# Shaping a nanobody against a Sphingobacterium heavy-metal-associated domain

The target, a heavy-metal-associated domain-containing protein from Sphingobacterium (possibly one domain of it): MNGIEEGMDIIIEVFKTNVDNHEDAHQIIDALSKLLNSIRVTIDLEDCDCVLRVEGKAFAAEEVITVLHLHGFDCELLI

The starting binder, a 124-residue nanobody: QVQLQESGGGLVQAGGSLRLSCAASEHTEEIYTMGWFRQAPGKEREFVAAISKSGGRTYYADSVKGRFTISRDNAKRTQYLQMSSLKPEDTAVYYCAASRHIRIRRSAEEYDYWGQGTQVTVSS

The target site spans strand residues K16, T17, C75 and E76, helix residues D24 and H71, and loops that include N18, D20, L45, D47 to C50 and G72 to D74. It is rich in acidic side chains. Nanobody residues are numbered sequentially, not by an antibody scheme. Every structure and outcome here is a computed prediction, with nothing measured at the bench.

Each candidate is built on the current lead, the best design so far, and compared with it. All replacements are in the nanobody.

## The loops around target D74 and C48

The first candidate combines Y32→R in CDR1, S52→H in CDR2 and I102→Q in CDR3, and ranks worse. Originally, Y32 hydrogen-bonds to and rests against target K16 and E76, S52 grazes N18 and D74, and I102 nestles against K16, T17, D49 and D74. The variant has no reliable pose, so its contacts are unknown. Losing aromatic and hydrophobic packing is one possible cost.

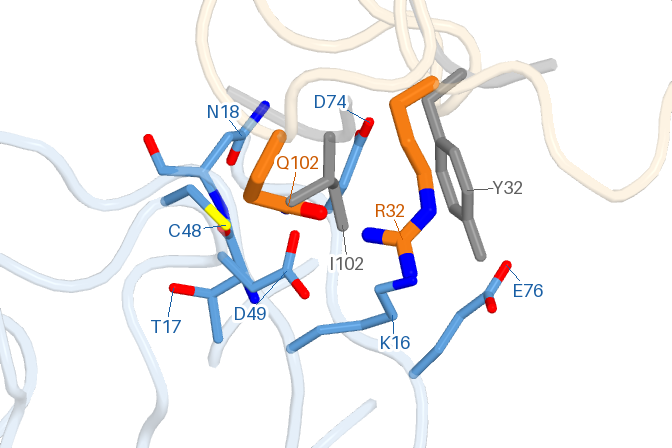
I102→Q and Y32→R overlaid on the earlier pose near target K16, D74 and E76, with old side chains gray, new ones orange and target residues blue. Only one of the repeated predictions is pictured each time, with dashes for its possible hydrogen bonds; a bond that most other predictions lack is treated as absent in the text.

With S52→D, G56→L and R103→Q, the design ranks far worse and cannot be placed with confidence. In the lead, CDR2's G56 skims target G72, while CDR3's R103 hydrogen-bonds to the backbone of D20, L45 and D47. Adding an acid near D74 and removing a positive charge both seem ill suited to this acidic surface.

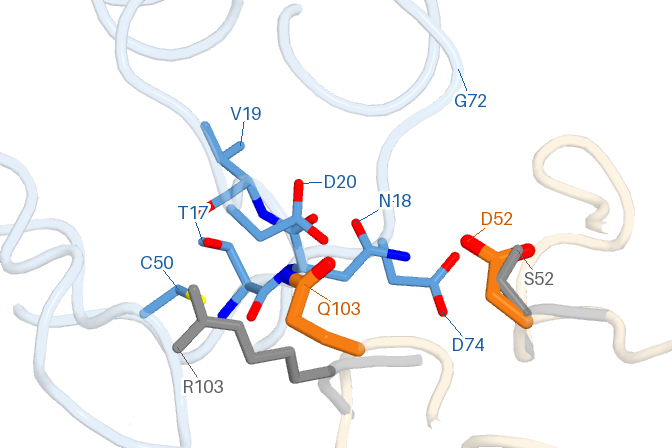
R103→Q and S52→D overlaid on the earlier pose near target D20, C50 and D74.

R105→F alone, in CDR3, ranks far worse. The arginine only brushes target C48, so its contacts do not explain why the pose becomes uncertain.

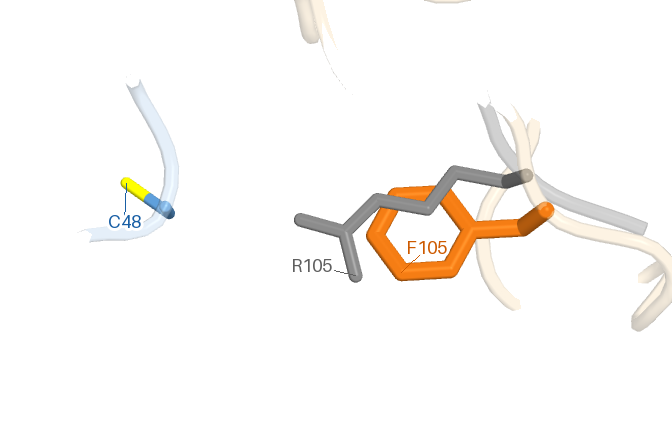
R105→F overlaid on the earlier pose beside target C48.

Next come Y32→Q, S54→Q and I102→Y, which together rank far worse, with no dependable pose. CDR2's S54 hydrogen-bonds to target D74 through both backbone and side chain. These replacements alter that contact and the packing around K16 at once, so none can be singled out.

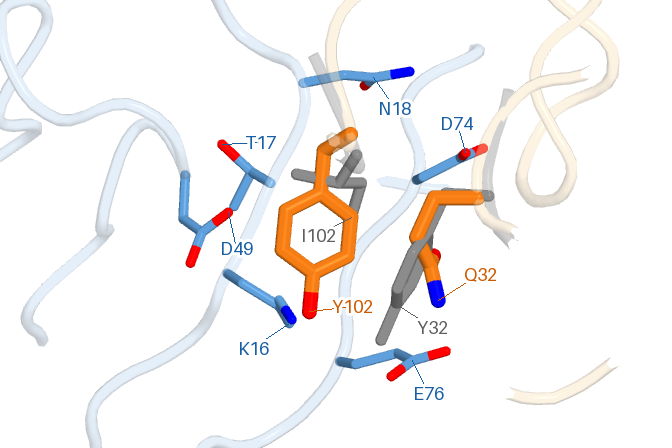
I102→Y and Y32→Q overlaid on the earlier pose near target K16, D49 and E76.

S52→N ranks about the same. The asparagine reaches further than serine, lying against target D74 and hydrogen-bonding to it and to the G72 backbone. Nanobody S54 also gains a bond to that backbone, but K53 loses its salt bridge to target E76. The gains and the loss may cancel, and the starting design remains the lead.

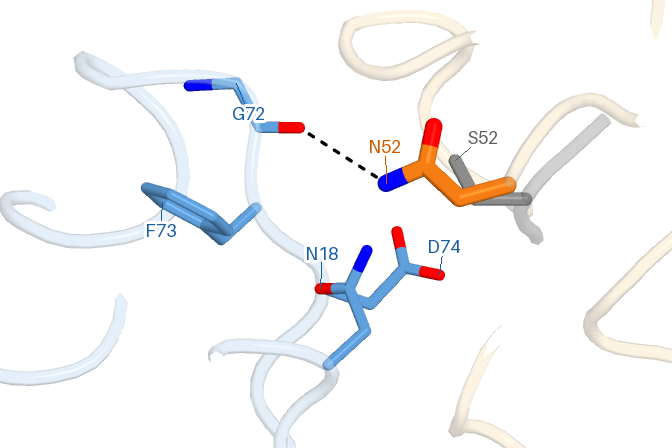
S52→N beside target N18, G72 and D74.

Combining Y32→W, S52→N and R105→F ranks better, and all three pass into the current lead. W32 gives up the tyrosine's hydrogen bonds and lays its broader ring against target D74 and E76. N52 brings the same gains and loss as before, while F105 only brushes C48. Tryptophan is a tempting explanation, since neither other replacement helps alone, but it is never tested by itself.

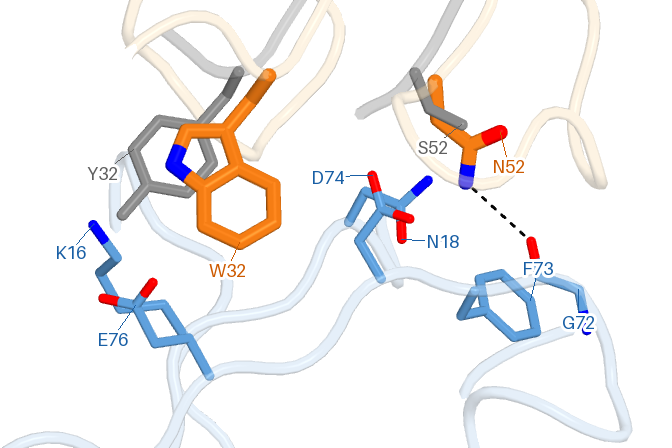
Y32→W and S52→N near target K16, G72, D74 and E76.

## The strands and the edge around target G72

The candidate carrying N52→T, G56→S and I102→K ranks far worse and yields no trustworthy pose. It removes the asparagine that bonds to target G72 and D74, adds a side chain beside G72, and puts a positive charge near K16. That last change could be repulsive, despite the acids nearby.

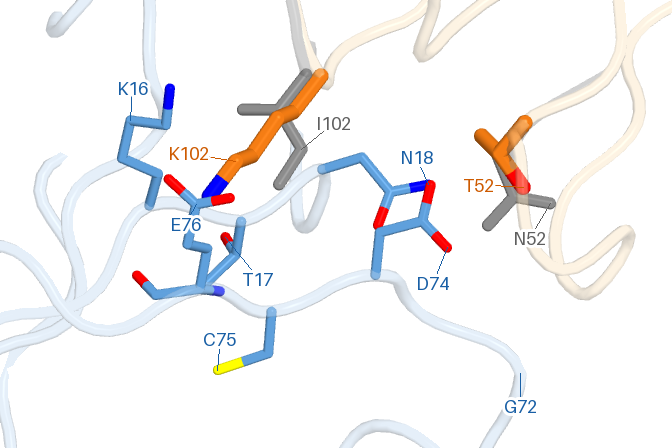
I102→K and N52→T overlaid on the earlier pose near target K16, G72 and D74.

W32→T, G56→N and Y59→W also rank far worse, leaving the placement unresolved. Threonine cannot match the tryptophan's coverage of target D74 and E76, and position 56 may need glycine's flexibility. CDR2's Y59 has only glancing contact with N18 and D20, and the effect of enlarging it cannot be separated out.

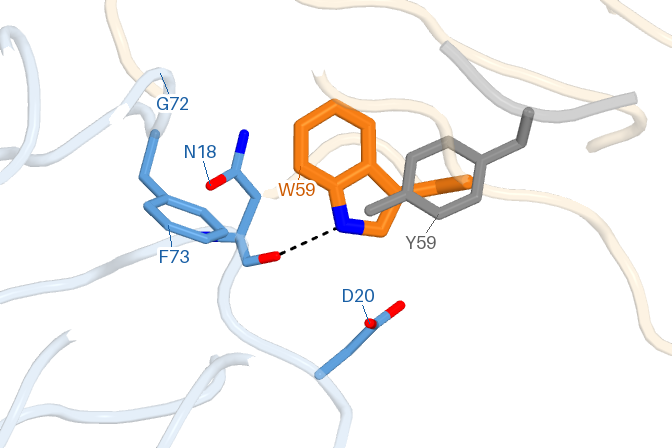
Y59→W near target N18 and D20.

On its own, I102→T ranks far worse. Isoleucine fits against target K16, T17, D49 and D74, whereas the variant has no convincing pose. Threonine is similarly branched but smaller and more polar, which suggests that this spot needs hydrophobic bulk, even among charged neighbors.

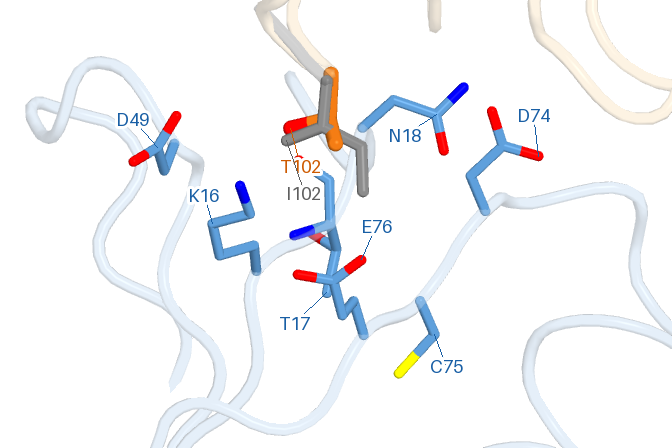
I102→T overlaid on the earlier pose among target K16, T17, D49 and D74.

## The acidic residues facing CDR2 and CDR3

R57→Q in CDR2 ranks worse. In the lead, the arginine forms a salt bridge with target D24, hydrogen-bonds to the H71 backbone and leans on F73. Glutamine is shorter and neutral, so it probably cannot serve all these partners, though its pose is too uncertain to tell.

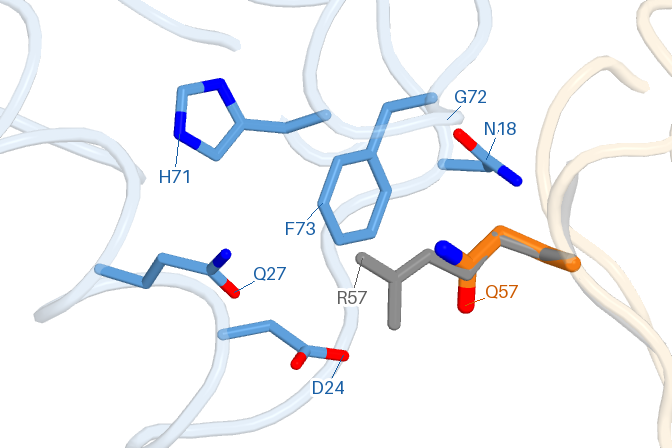
R57→Q near target D24, H71 and F73.

The design also ranks worse with K53→A, and its pose is unreliable. Here K53 holds target D74 through a backbone hydrogen bond, which alanine could also make. That contact leaves the result unexplained, although the lysine's charge may help at longer range.

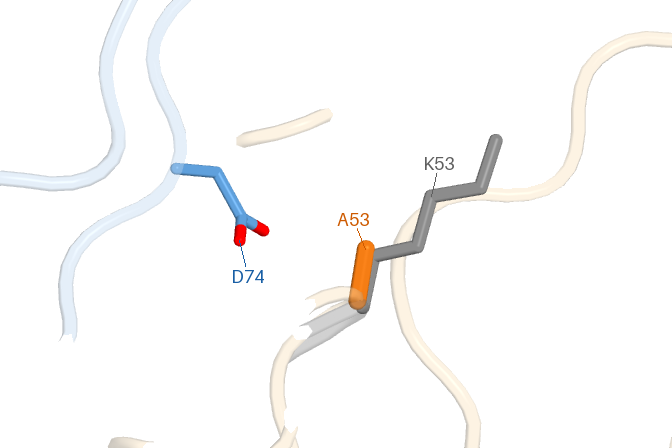
K53→A beside target D74.

R57→S, R103→F and I104→M give a candidate that ranks far worse and has no settled placement. CDR3's I104 is barely in contact with target N18 and D20. The arginines look more consequential: R57 pairs with D24, and R103 bonds to the L45 and D47 backbone while resting on C48 and C50. Phenylalanine could offer packing, but no side-chain hydrogen bonds.

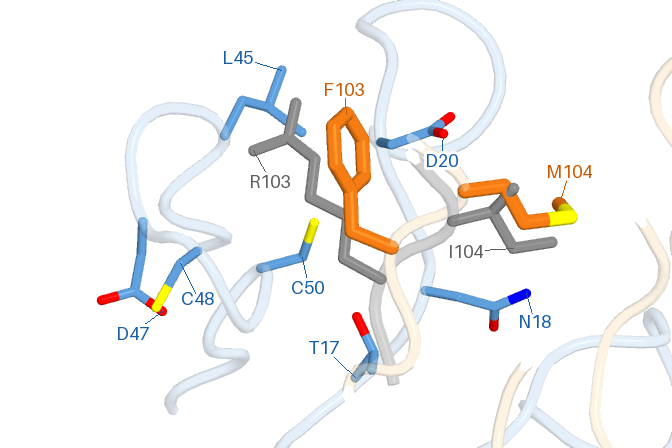
R103→F and I104→M overlaid on the earlier pose near target D20, L45, D47 and C50.

Y59→R ranks better and joins the current lead. Where tyrosine merely grazes target N18 and D20, arginine forms a salt bridge with D20. With no other replacement involved, this new charge pair is the likely source of the gain.

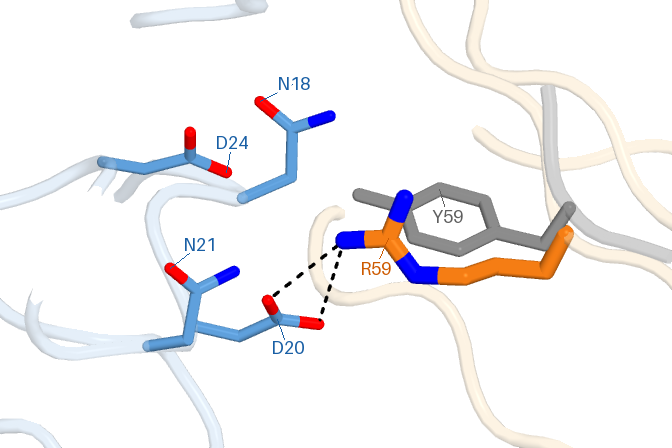
Y59→R near target N18, D20 and D24.

## CDR2 at target D74, and the neighboring loops

Reverting with N52→S ranks better, so serine returns to the current lead. The asparagine's hydrogen bonds to target G72 and D74 disappear, as does the bond from nanobody S54 to G72, and S52 touches N18 and D74 only lightly. The contacts do not account for the gain. Given the earlier tie, the preference here may depend on the surrounding residues.

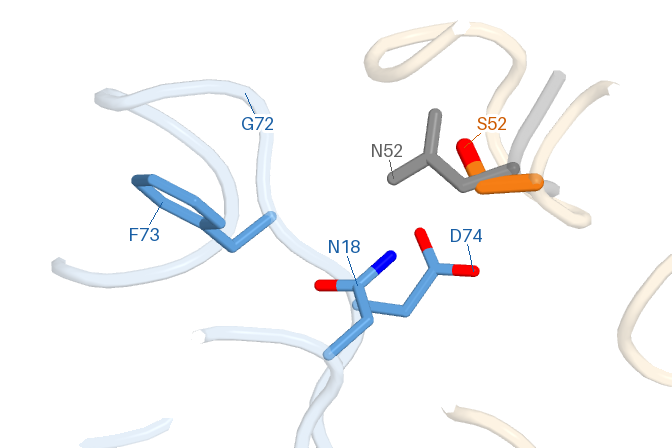
N52→S beside target N18, G72 and D74.

S54→Q leaves the ranking essentially unchanged and is not kept. Glutamine preserves the backbone hydrogen bond to target D74 and trades serine's side-chain bond for packing against H69 and D74, apparently an even exchange.

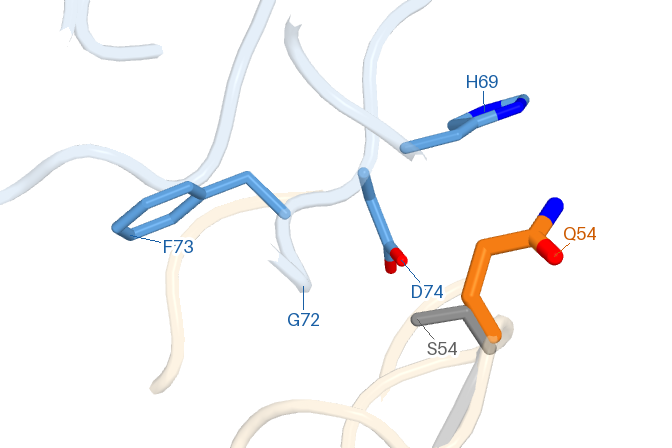
S54→Q near target H69 and D74.

Together, S54→R, H101→Y and F105→W rank far worse, with no credible pose. In the lead, S54 bonds to target D74, CDR3's H101 skims D49, and F105 now sits against C48. Each new side chain is larger, so crowding is plausible but unconfirmed.

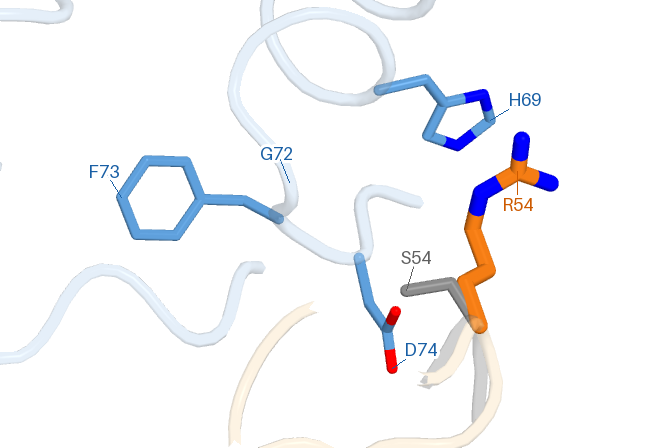
S54→R near target H69, G72 and D74.

A candidate with W32→Y, R59→Y and I102→Y ranks far worse and cannot be positioned reliably. It shrinks the ring now covering target K16, D74 and E76 and removes the charge paired with D20. It also puts a bulky ring where isoleucine fits against K16, T17, D49, D74 and C75. Any of these could contribute.

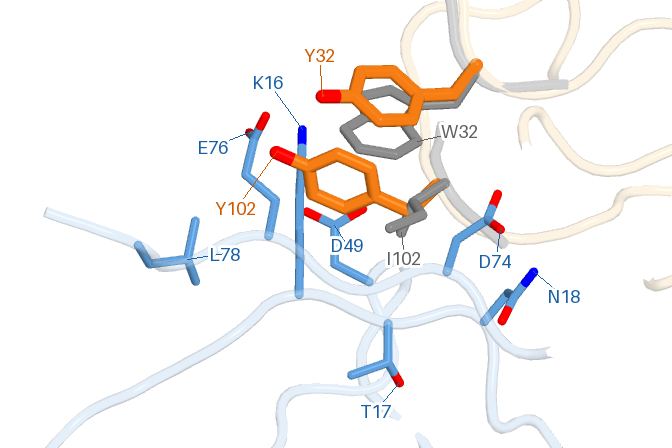
I102→Y and W32→Y overlaid on the earlier pose near target K16, D74 and E76.

## What this target wants

The best design carries Y32→W, Y59→R and R105→F: QVQLQESGGGLVQAGGSLRLSCAASEHTEEIWTMGWFRQAPGKEREFVAAISKSGGRTRYADSVKGRFTISRDNAKRTQYLQMSSLKPEDTAVYYCAASRHIRIFRSAEEYDYWGQGTQVTVSS

It ranks far better than the start, and its predicted interface is moderately confident.

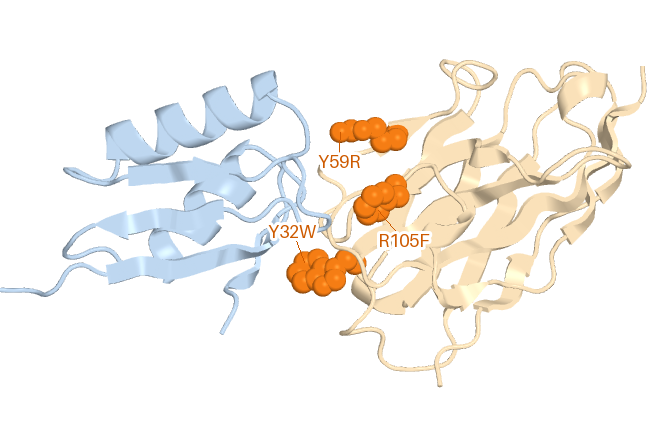
The final complex, with the target pale blue, the nanobody pale orange and side chains that differ from the start as orange spheres.

The predictions favor hydrophobic packing around target K16 and D74, supplied by nanobody I102 and a broad ring at 32. Isoleucine has direct support, while the evidence for W32 comes only from combinations. F105 packs against target C48, but its value appears to depend on its companions.

Around that core, the models favor long, positive side chains. Nanobody R59 pairs with target D20. R57 holds the H71 backbone and F73, although its D24 salt bridge is absent from the final model. R103 bonds to the L45 and D47 backbone, but is never tested alone. Beside target D74, the favored arrangement is serine at 52, lysine at 53 and serine or glutamine at 54, with the backbone of 53 and 54 holding the aspartate.

The predictions argue against a smaller, polar residue at 102 and against removing the charge at 53 or 57. More tentatively, they discourage replacing G56 or enlarging several interface residues at once. Extra hydrogen bonds alone, as position 52 shows, need not improve predicted binding.